The target is a PsbP C-terminal domain-containing protein from unclassified Deltaproteobacteria.

Target sequence: MLAVVLSLVFTSTQLIAQNDGQPVVNDLLGVTVSPPEGWELVKLPGNDKSIASYRHAESGSQLEVIGTKLINSDMTQVFFDTFHQSLLGADFVEYSAATDTKIGAIDGKQTEYSFEHTGLKLRVVVFSFTKDDSAFLVIGYFEDAKRDTYYESLKSLVDQLKFS

Starting binder: MIEWVKEWIRRQAKRAERRFYPDPDARRYAQILRDSLRPVDEIEERYDDDDDEAYSLLEQIRIRSDFDVRLIYVIFEDREERRNR

Folding the sequences together gives this model.
């Protein structure tokens, strides 16, 4: 009796895993997002296209994966242009021209923006690409001085995306 | 649908202003959201209720407003966090 009860308690304890490190699966868009090491999954307001959002508690940096199904191929550029215009409207400026990059085997773009206002200096790094009939943005929001330190976590997030 | 979009924009702008009160810049960025009400009104004036182009334009405005809300929180939550360190 006692040994069976202890086995069940021990088994139940092992089944209560915390959500740290678990992938986020989006079946509609066919994408699986793996958290970068040391980043905490969070829920951020105001973006219903958000697949996964992460925060690095020590730095305050944030990463986000955004995606949407495209109604048609003409909407690809509209979706990316809409985000670009939102950044410009929020006082961000382009820091560097968009450059070609790879998301695994997928061709995409990397763009950077900067923000400086009221003593706050931010850097935003954006990966944009399409896969099948969906458009994706993978975004890093960094303090400007810490961009280079945490960029590798953004790149890891991008490189570990899996598509089904 | 047009009235739903306008009410959503107004609500998000009000929530952001309240969340970051009394930061004076938060009101300015909430106005970015409210500026989207103008093109919604223009669609309402220009198109019939069931026009497919109007629905597409409204969806683009909604996507933009969703990004704008996100950026407000990115900027002002970060500012609060640095002040509290």
């Amino acid at each position: 009796m006692l040994a069976v009860v202890l086995s069940l308690v021990f088994t139940s304890t092992q089944l209560i895993a915390q959500n740290d490190g678990q992938p986020v699966v989006n079946d509609l868009l066919g994408v699986t997002v793996s958290p970068p090491e040391g980043w905490e999954l969070v829920k951020l307001p105001g973006n219903d296209k958000s697949i996964a959002s992460y925060r690095h508690a020590e730095s305050g940096s944030q990463l986000e994966v955004i995606g949407t199904k495209l109604i048609n191929s003409d909407m690809t550029q509209v979706f990316f242009d809409t985000f670009h215009q939102s950044l410009l409207g929020a006082d961000f400026v382009e820091y560097s021209a968009a450059t070609d990059t790879k998301i695994g085997a997928i061709d995409g773009k990397q763009t950077e923006y900067s923000f400086e206002h009221t003593g706050l200096k931010l850097r935003v790094v954006v990966f944009s690409f399409t896969k099948d009939d969906s458009a994706f943005l993978v975004i890093g929001y960094f303090e400007d001085a810490k961009r280079d330190t945490y960029y590798e976590s953004l790149k890891s997030l991008v490189d570990q995306l899996k598509f089904s | 649908m047009i009235e739903w979009v306008k009410e959503w924009i107004r609500r998000q702008a009000k929530r952001a202003e309240r969340r970051f009160y009394p930061d004076p810049d938060a009101r300015r960025y909430a106005q970015i959201l409210r500026d989207s009400l103008r093109p919604v009104d223009e669609i309402e004036e220009r198109y019939d209720d069931d026009d497919d182009e109007a629905y597409s334009l409204l969806e683009q405005i909604r996507i933009r407003s969703d990004f704008d809300v996100r950026l407000i929180y990115v900027i002002f939550e970060d500012r609060e966090e640095r002040r509290n360190r």

All structures and binding changes here are computed predictions, not measurements.

## Mutant 1

What does tyrosine in place of the binder's Arg85 do?

Prediction: Binding is greatly reduced. Arg85 lies in a loop near the target's Lys146, so removing its charge might seem helpful. Yet the model cannot place this mutant reliably, and the contacts offer no explanation.

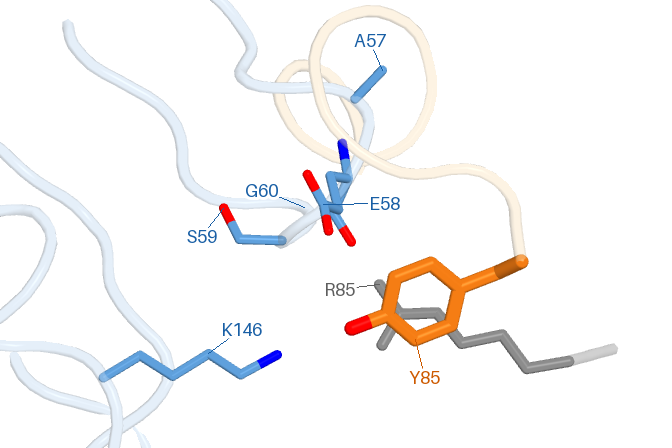
Tyrosine (orange) in place of Arg85 (gray), overlaid on the earlier pose, near target Lys146 (blue). Throughout, dashed lines are the polar contacts of just the one model drawn; the description keeps to bonds found in a majority of the models.

## Mutant 2

How do isoleucine in place of Leu71 and histidine in place of Glu81 fare?

Prediction: This is a better predicted binder and becomes the current lead. In the binder's third helix, Ile71 keeps target Ser86 and Leu87 and trades Ala90 for Phe83 and Phe92, plausibly a better hydrophobic fit. His81 gives up a salt bridge to target Arg55, but hydrogen-bonds to the Glu58 backbone and rests on Ser59 and Gly60. Either mutation could be responsible.

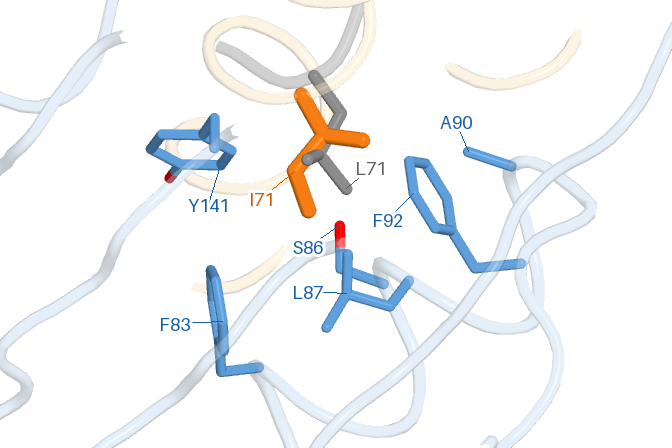
Isoleucine in place of Leu71, with target Phe83, Ser86, Leu87 and Phe92.

## Mutant 3

What about phenylalanine in place of Arg15, in the first helix?

Prediction: Binding is sharply reduced. Arg15 has no stable target contact. The new ring meets target Phe10, while binder Phe67 loses target Leu137, a small change for so large a drop.

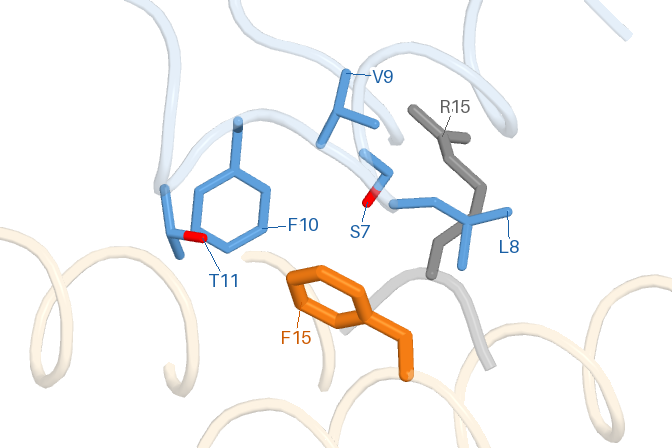
Phenylalanine in place of Arg15, with target Val9, Phe10 and Thr11.

## Mutant 4

What follows from lysine in place of Arg64 and arginine in place of Glu77?

Prediction: The mutant is far less likely to bind, by the model, which finds no reliable placement. Arg64 lies against target Thr82, Gln85 and Ser86, whereas Glu77 has no steady partner. Lysine keeps the charge but may miss the packing of arginine's broad tip, although neither mutation is tested alone.

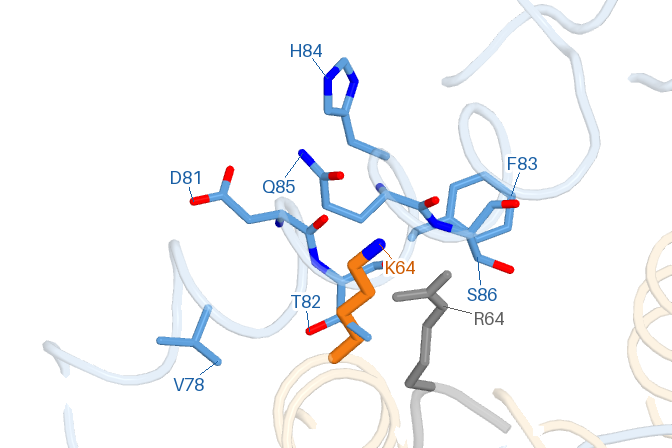
Lysine in place of Arg64, overlaid on the earlier pose, with target Thr82, Gln85 and Ser86.

## Mutant 5

Now take arginine in place of Glu77 with alanine in place of Asp78. What happens?

Prediction: Binding is improved, and the current lead adopts both. Asp78 sits against target Leu122; alanine also reaches Leu120, and probably suits these leucines better than a charge does. The binder shifts, its Arg70 gaining a hydrogen bond to the target's Gly46 backbone. Arg77 is tolerated despite the like charge of target Arg55, which casts suspicion on Lys64 in the previous mutant.

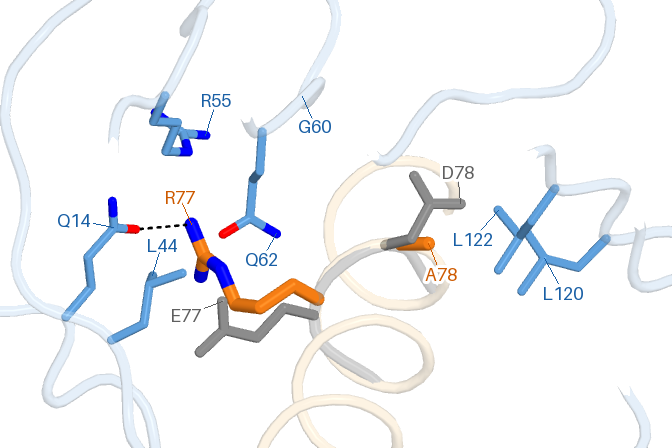
Alanine in place of Asp78 and arginine in place of Glu77, with target Arg55, Leu120 and Leu122.

## Mutant 6

What is the effect of serine in place of Phe67?

Prediction: It greatly diminishes binding, leaving no dependable docked structure. Phe67 nestles among target Ile66, Phe79, Thr82 and Phe83. Small, polar serine presumably leaves this largely hydrophobic pocket unfilled.

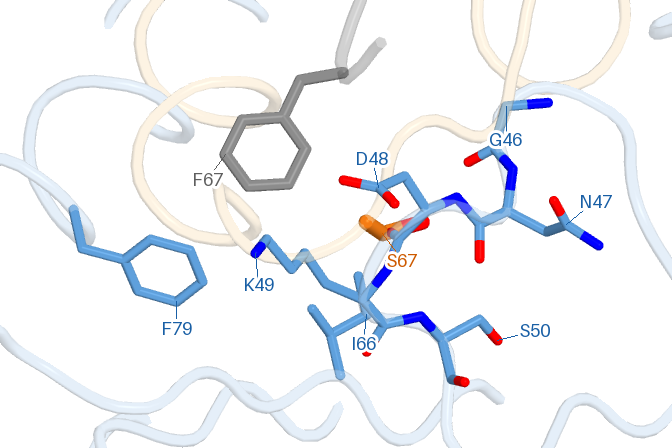
Serine in place of Phe67, overlaid on the earlier pose, with target Ile66 and Phe79.

## Mutant 7

How does histidine in place of both Asp66 and Asp68 perform?

Prediction: This is a much poorer predicted binder. Asp66 hydrogen-bonds to the target's Asp48 backbone, and Asp68 to target Ser86. The histidines merely touch target Asn47 and Ser86, and binder Arg64 loses some packing. Short hydrogen-bond acceptors seem to fit better here.

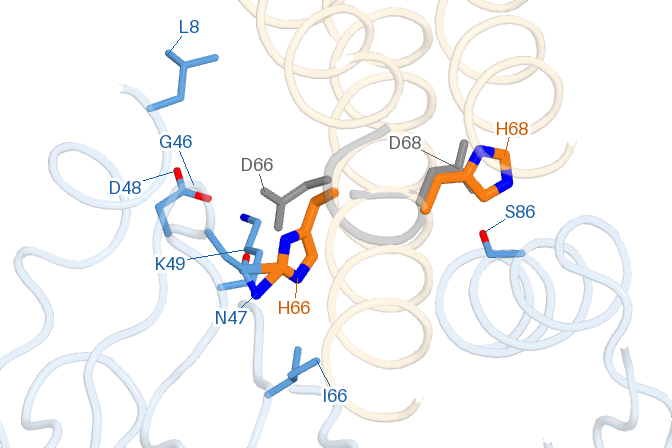
Histidines in place of Asp66 and Asp68, with target Asn47, Asp48 and Ser86.

## Mutant 8

What does phenylalanine in place of Arg15 do in the current lead?

Prediction: Binding is again greatly reduced. Arg15 now touches target Phe10, and the ring adds Leu6. However, binder Asp66 loses its hydrogen bond to the target's Asp48 backbone, and binder Val69 leaves target Pro45. Extra contact near the target's N-terminus apparently does not compensate.

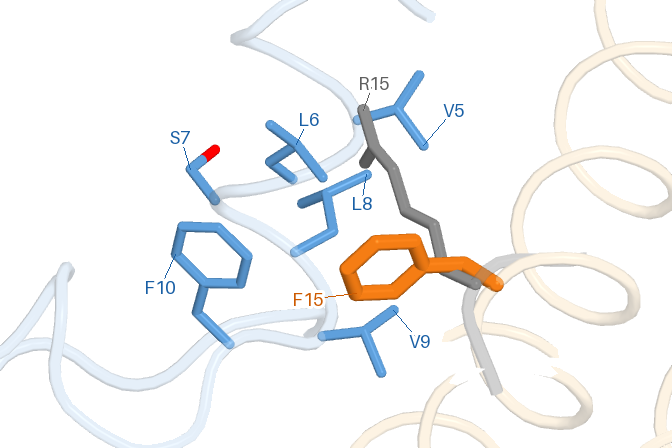
Phenylalanine in place of Arg15, with target Leu6 and Phe10.

## Mutant 9

What comes of glutamate in place of Phe67 and tyrosine in place of Arg77?

Prediction: The pair severely diminishes binding, and the binder's position becomes uncertain. Glutamate would put a charge against target Ile66, Phe79 and Phe83, a likely cause. Tyrosine removes the like charge near target Arg55, but its own effect is unknown.

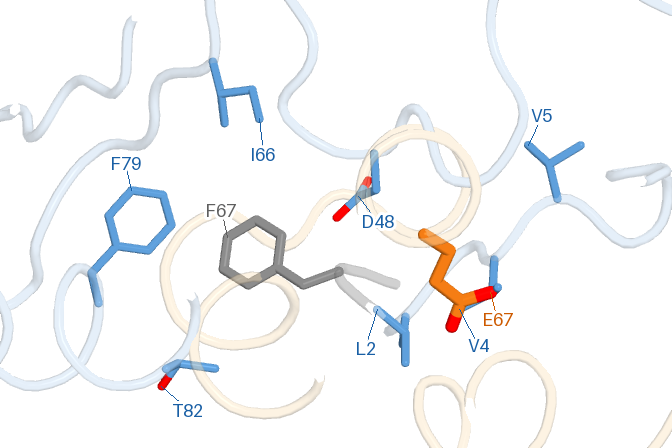
Glutamate in place of Phe67, overlaid on the earlier pose, with target Ile66, Phe79 and Thr82.

## Mutant 10

How does tryptophan in place of Val74 affect binding?

Prediction: Binding is reduced. Valine rests on target Tyr141; tryptophan also reaches Gly60, Gln62, Leu122 and Phe142. Binder Asp66 and Asp68 each lose a hydrogen bond involving backbone, though other bonds form. The bulky ring may disturb how the helix sits.

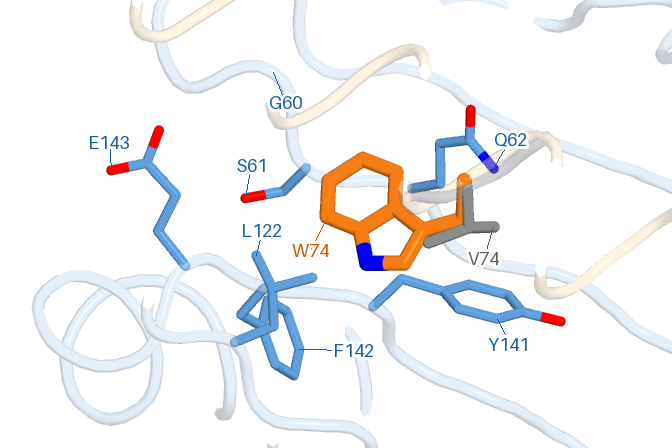
Tryptophan in place of Val74, with target Gln62, Leu122, Tyr141 and Phe142.

## Mutant 11

What about aspartate in place of Arg11 and serine in place of Arg28?

Prediction: The mutant is much less likely to bind, by the model. Arg11 only grazes target Leu6, but Arg28, in the second helix, forms a salt bridge with target Asp91. Neither replacement holds a contact. The binder shifts, and its Asp25 loses a hydrogen bond to target His117. The missing salt bridge is the likelier cause.

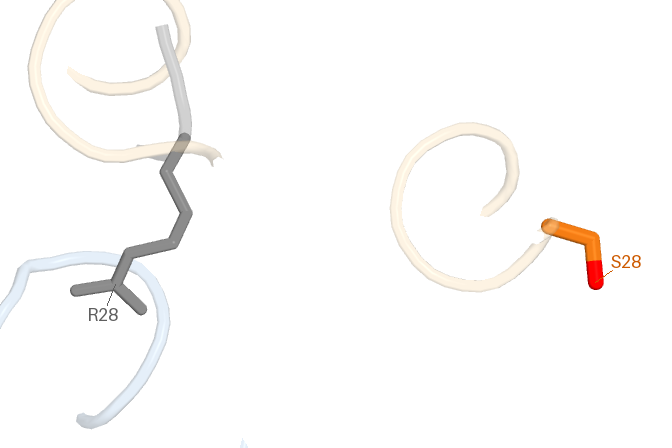
Serine in place of Arg28, with the old binder overlaid on the new pose.

## Mutant 12

How do threonine in place of Arg19 and tyrosine in place of Ile63 fare?

Prediction: This is a far poorer predicted binder. Threonine loses Arg19's contacts with target Phe10 and Thr11. Tyrosine keeps Ile63's partners, target Lys49 and Phe79, and adds Thr68, Met75 and Thr82, but the binder moves and its Asp66 leaves target Gly46. Crowding is possible, though the two effects cannot be separated.

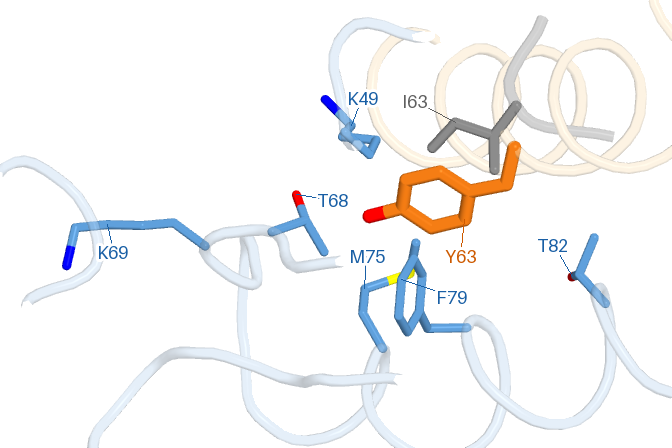
Tyrosine in place of Ile63, with target Lys49, Met75, Phe79 and Thr82.

## Mutant 13

What happens with tyrosine in place of Phe67 and lysine in place of Arg79?

Prediction: Binding is essentially unchanged, and the current lead stays. Tyrosine keeps target Phe79, Thr82 and Phe83, exchanging Ile66 for Leu137. Lysine, like Arg79, only brushes target Thr118 and Leu120.

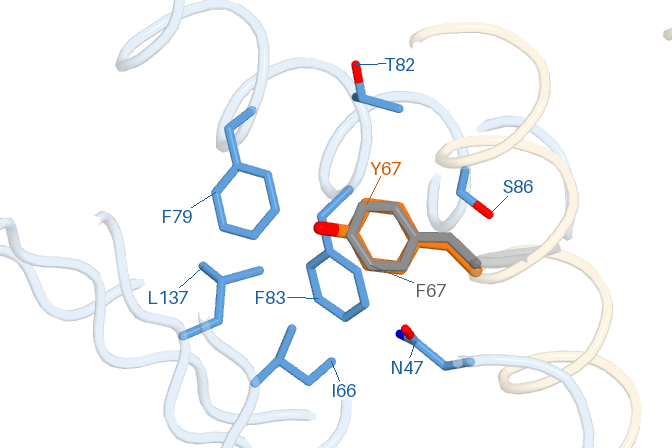
Tyrosine in place of Phe67, with target Phe79, Thr82, Phe83 and Leu137.

## Mutant 14

And tyrosine in place of Phe67 alone?

Prediction: Binding is greatly reduced. The binder shifts, and the ring touches only target Asn47 and Phe83. Binder Glu59 also loses its salt bridge to target Lys49. The hydroxyl may make the pocket fit precarious, but the contacts do not explain why it is tolerated alongside Lys79.

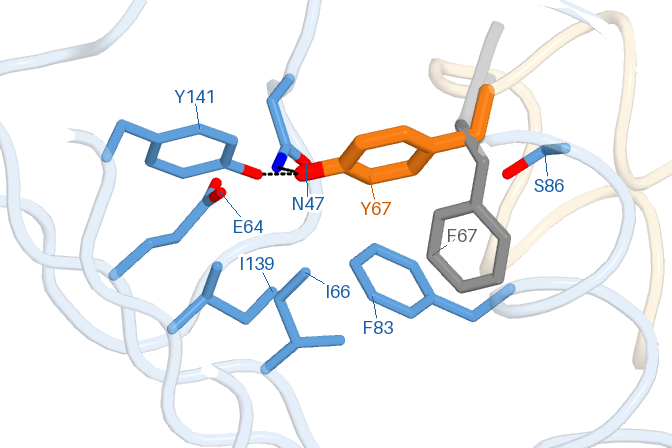
Tyrosine in place of Phe67, with target Asn47, Ile66 and Phe83.

## Mutant 15

What does histidine in place of Glu44, in the second helix, do?

Prediction: It boosts binding, and the mutant becomes the current lead. Neither residue makes steady contact with the target, so any benefit is presumably indirect, perhaps through the binder's fold or overall charge.

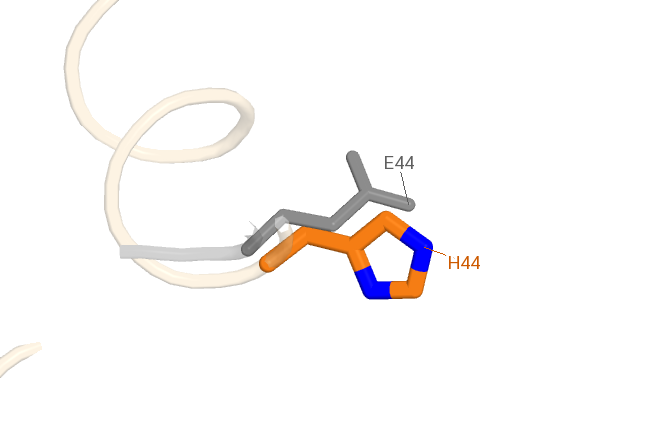
Histidine in place of Glu44, with no target residue near enough to draw.

## Mutant 16

What follows from serine in place of Phe67 and arginine in place of Tyr73?

Prediction: Binding is sharply reduced, with no trustworthy arrangement of the complex. Tyr73 normally covers target Leu44 and Pro45. Ser67 alone causes a similar drop in an earlier lead, so the emptied pocket could account for this one.

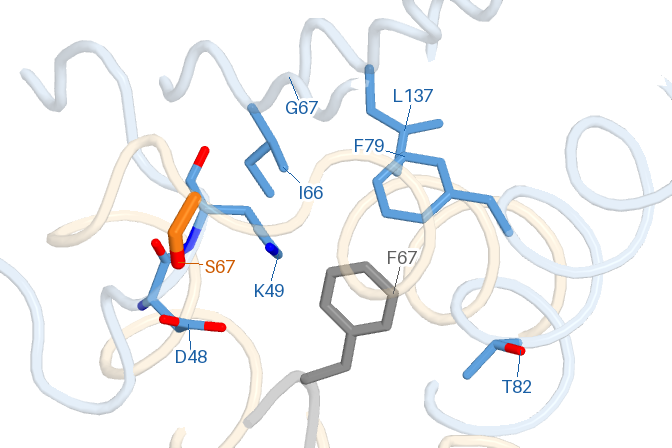
Serine in place of Phe67, overlaid on the earlier pose, with target Ile66, Phe79 and Leu137.

## Mutant 17

How do glycine in place of Asp49 and arginine in place of Tyr73 perform?

Prediction: This is a much poorer predicted binder. Loop position 49 has no steady target contact either way. Arg73 trades packing on target Leu44 and Pro45 for a salt bridge with Asp48, while binder Glu59 loses its bridge to target Lys49. The ring may be worth more than the new charge pair, though glycine could also loosen the binder.

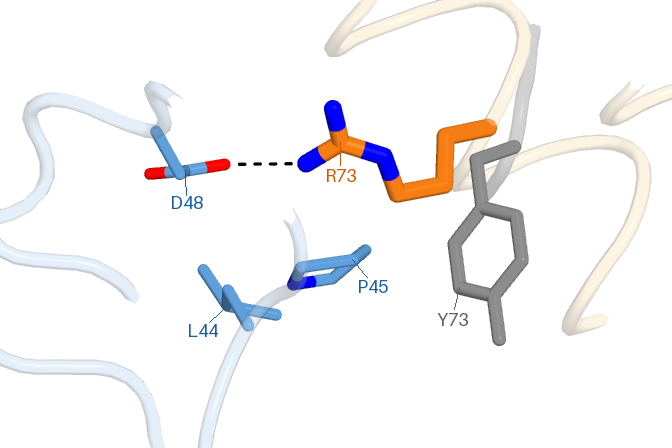
Arginine in place of Tyr73, with target Leu44, Pro45 and Asp48.

## What the target wants

The best design is mutant 15, carrying His44, Ile71, Arg77, Ala78 and His81. It is a far better predicted binder than the start, with a confidently modelled interface.

Final binder: MIEWVKEWIRRQAKRAERRFYPDPDARRYAQILRDSLRPVDEIHERYDDDDDEAYSLLEQIRIRSDFDVRIIYVIFRAREHRRNR

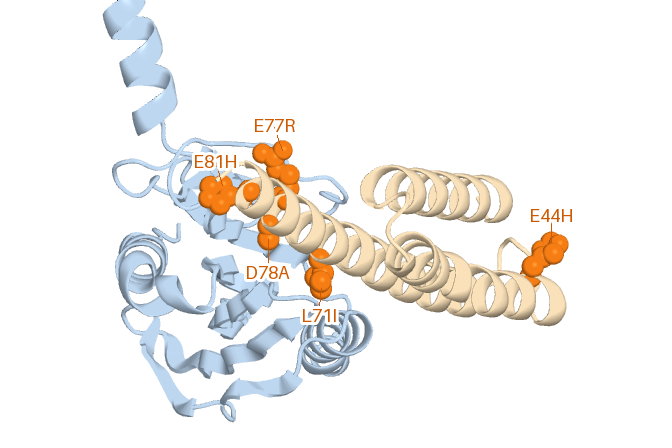
The final complex, with the target pale blue, the binder pale orange and the mutated side chains as orange spheres.

The predictions favor a hydrophobic face on the binder's third helix. Phe67 fills the pocket around target Ile66, Phe79 and Phe83, and Ile71 meets target Leu87 and Phe92. Compact side chains appear to suit the neighbouring sites: Ile63 on target Phe79, Val74 on target Tyr141, and Ala78 on target Leu120 and Leu122. Tyr73 supplies a ring for target Leu44 and Pro45.

Around this face, the favored design keeps polar partners: Asp66 and His81 for target loop backbones, Asp68 and Arg64 for target Ser86, and salt bridges from Arg28, Glu59, Arg62 and Arg70 to target Asp91, Lys49, Asp48 and Glu64, respectively. Many of these preferences rest on paired mutations or modelled contacts alone.

The predictions argue against small, charged or hydroxyl-bearing residues at binder position 67, extra bulk at 74 and possibly 63, phenylalanine at 15 and tyrosine at 85. Added contacts seem to help little when they unsettle the existing fit.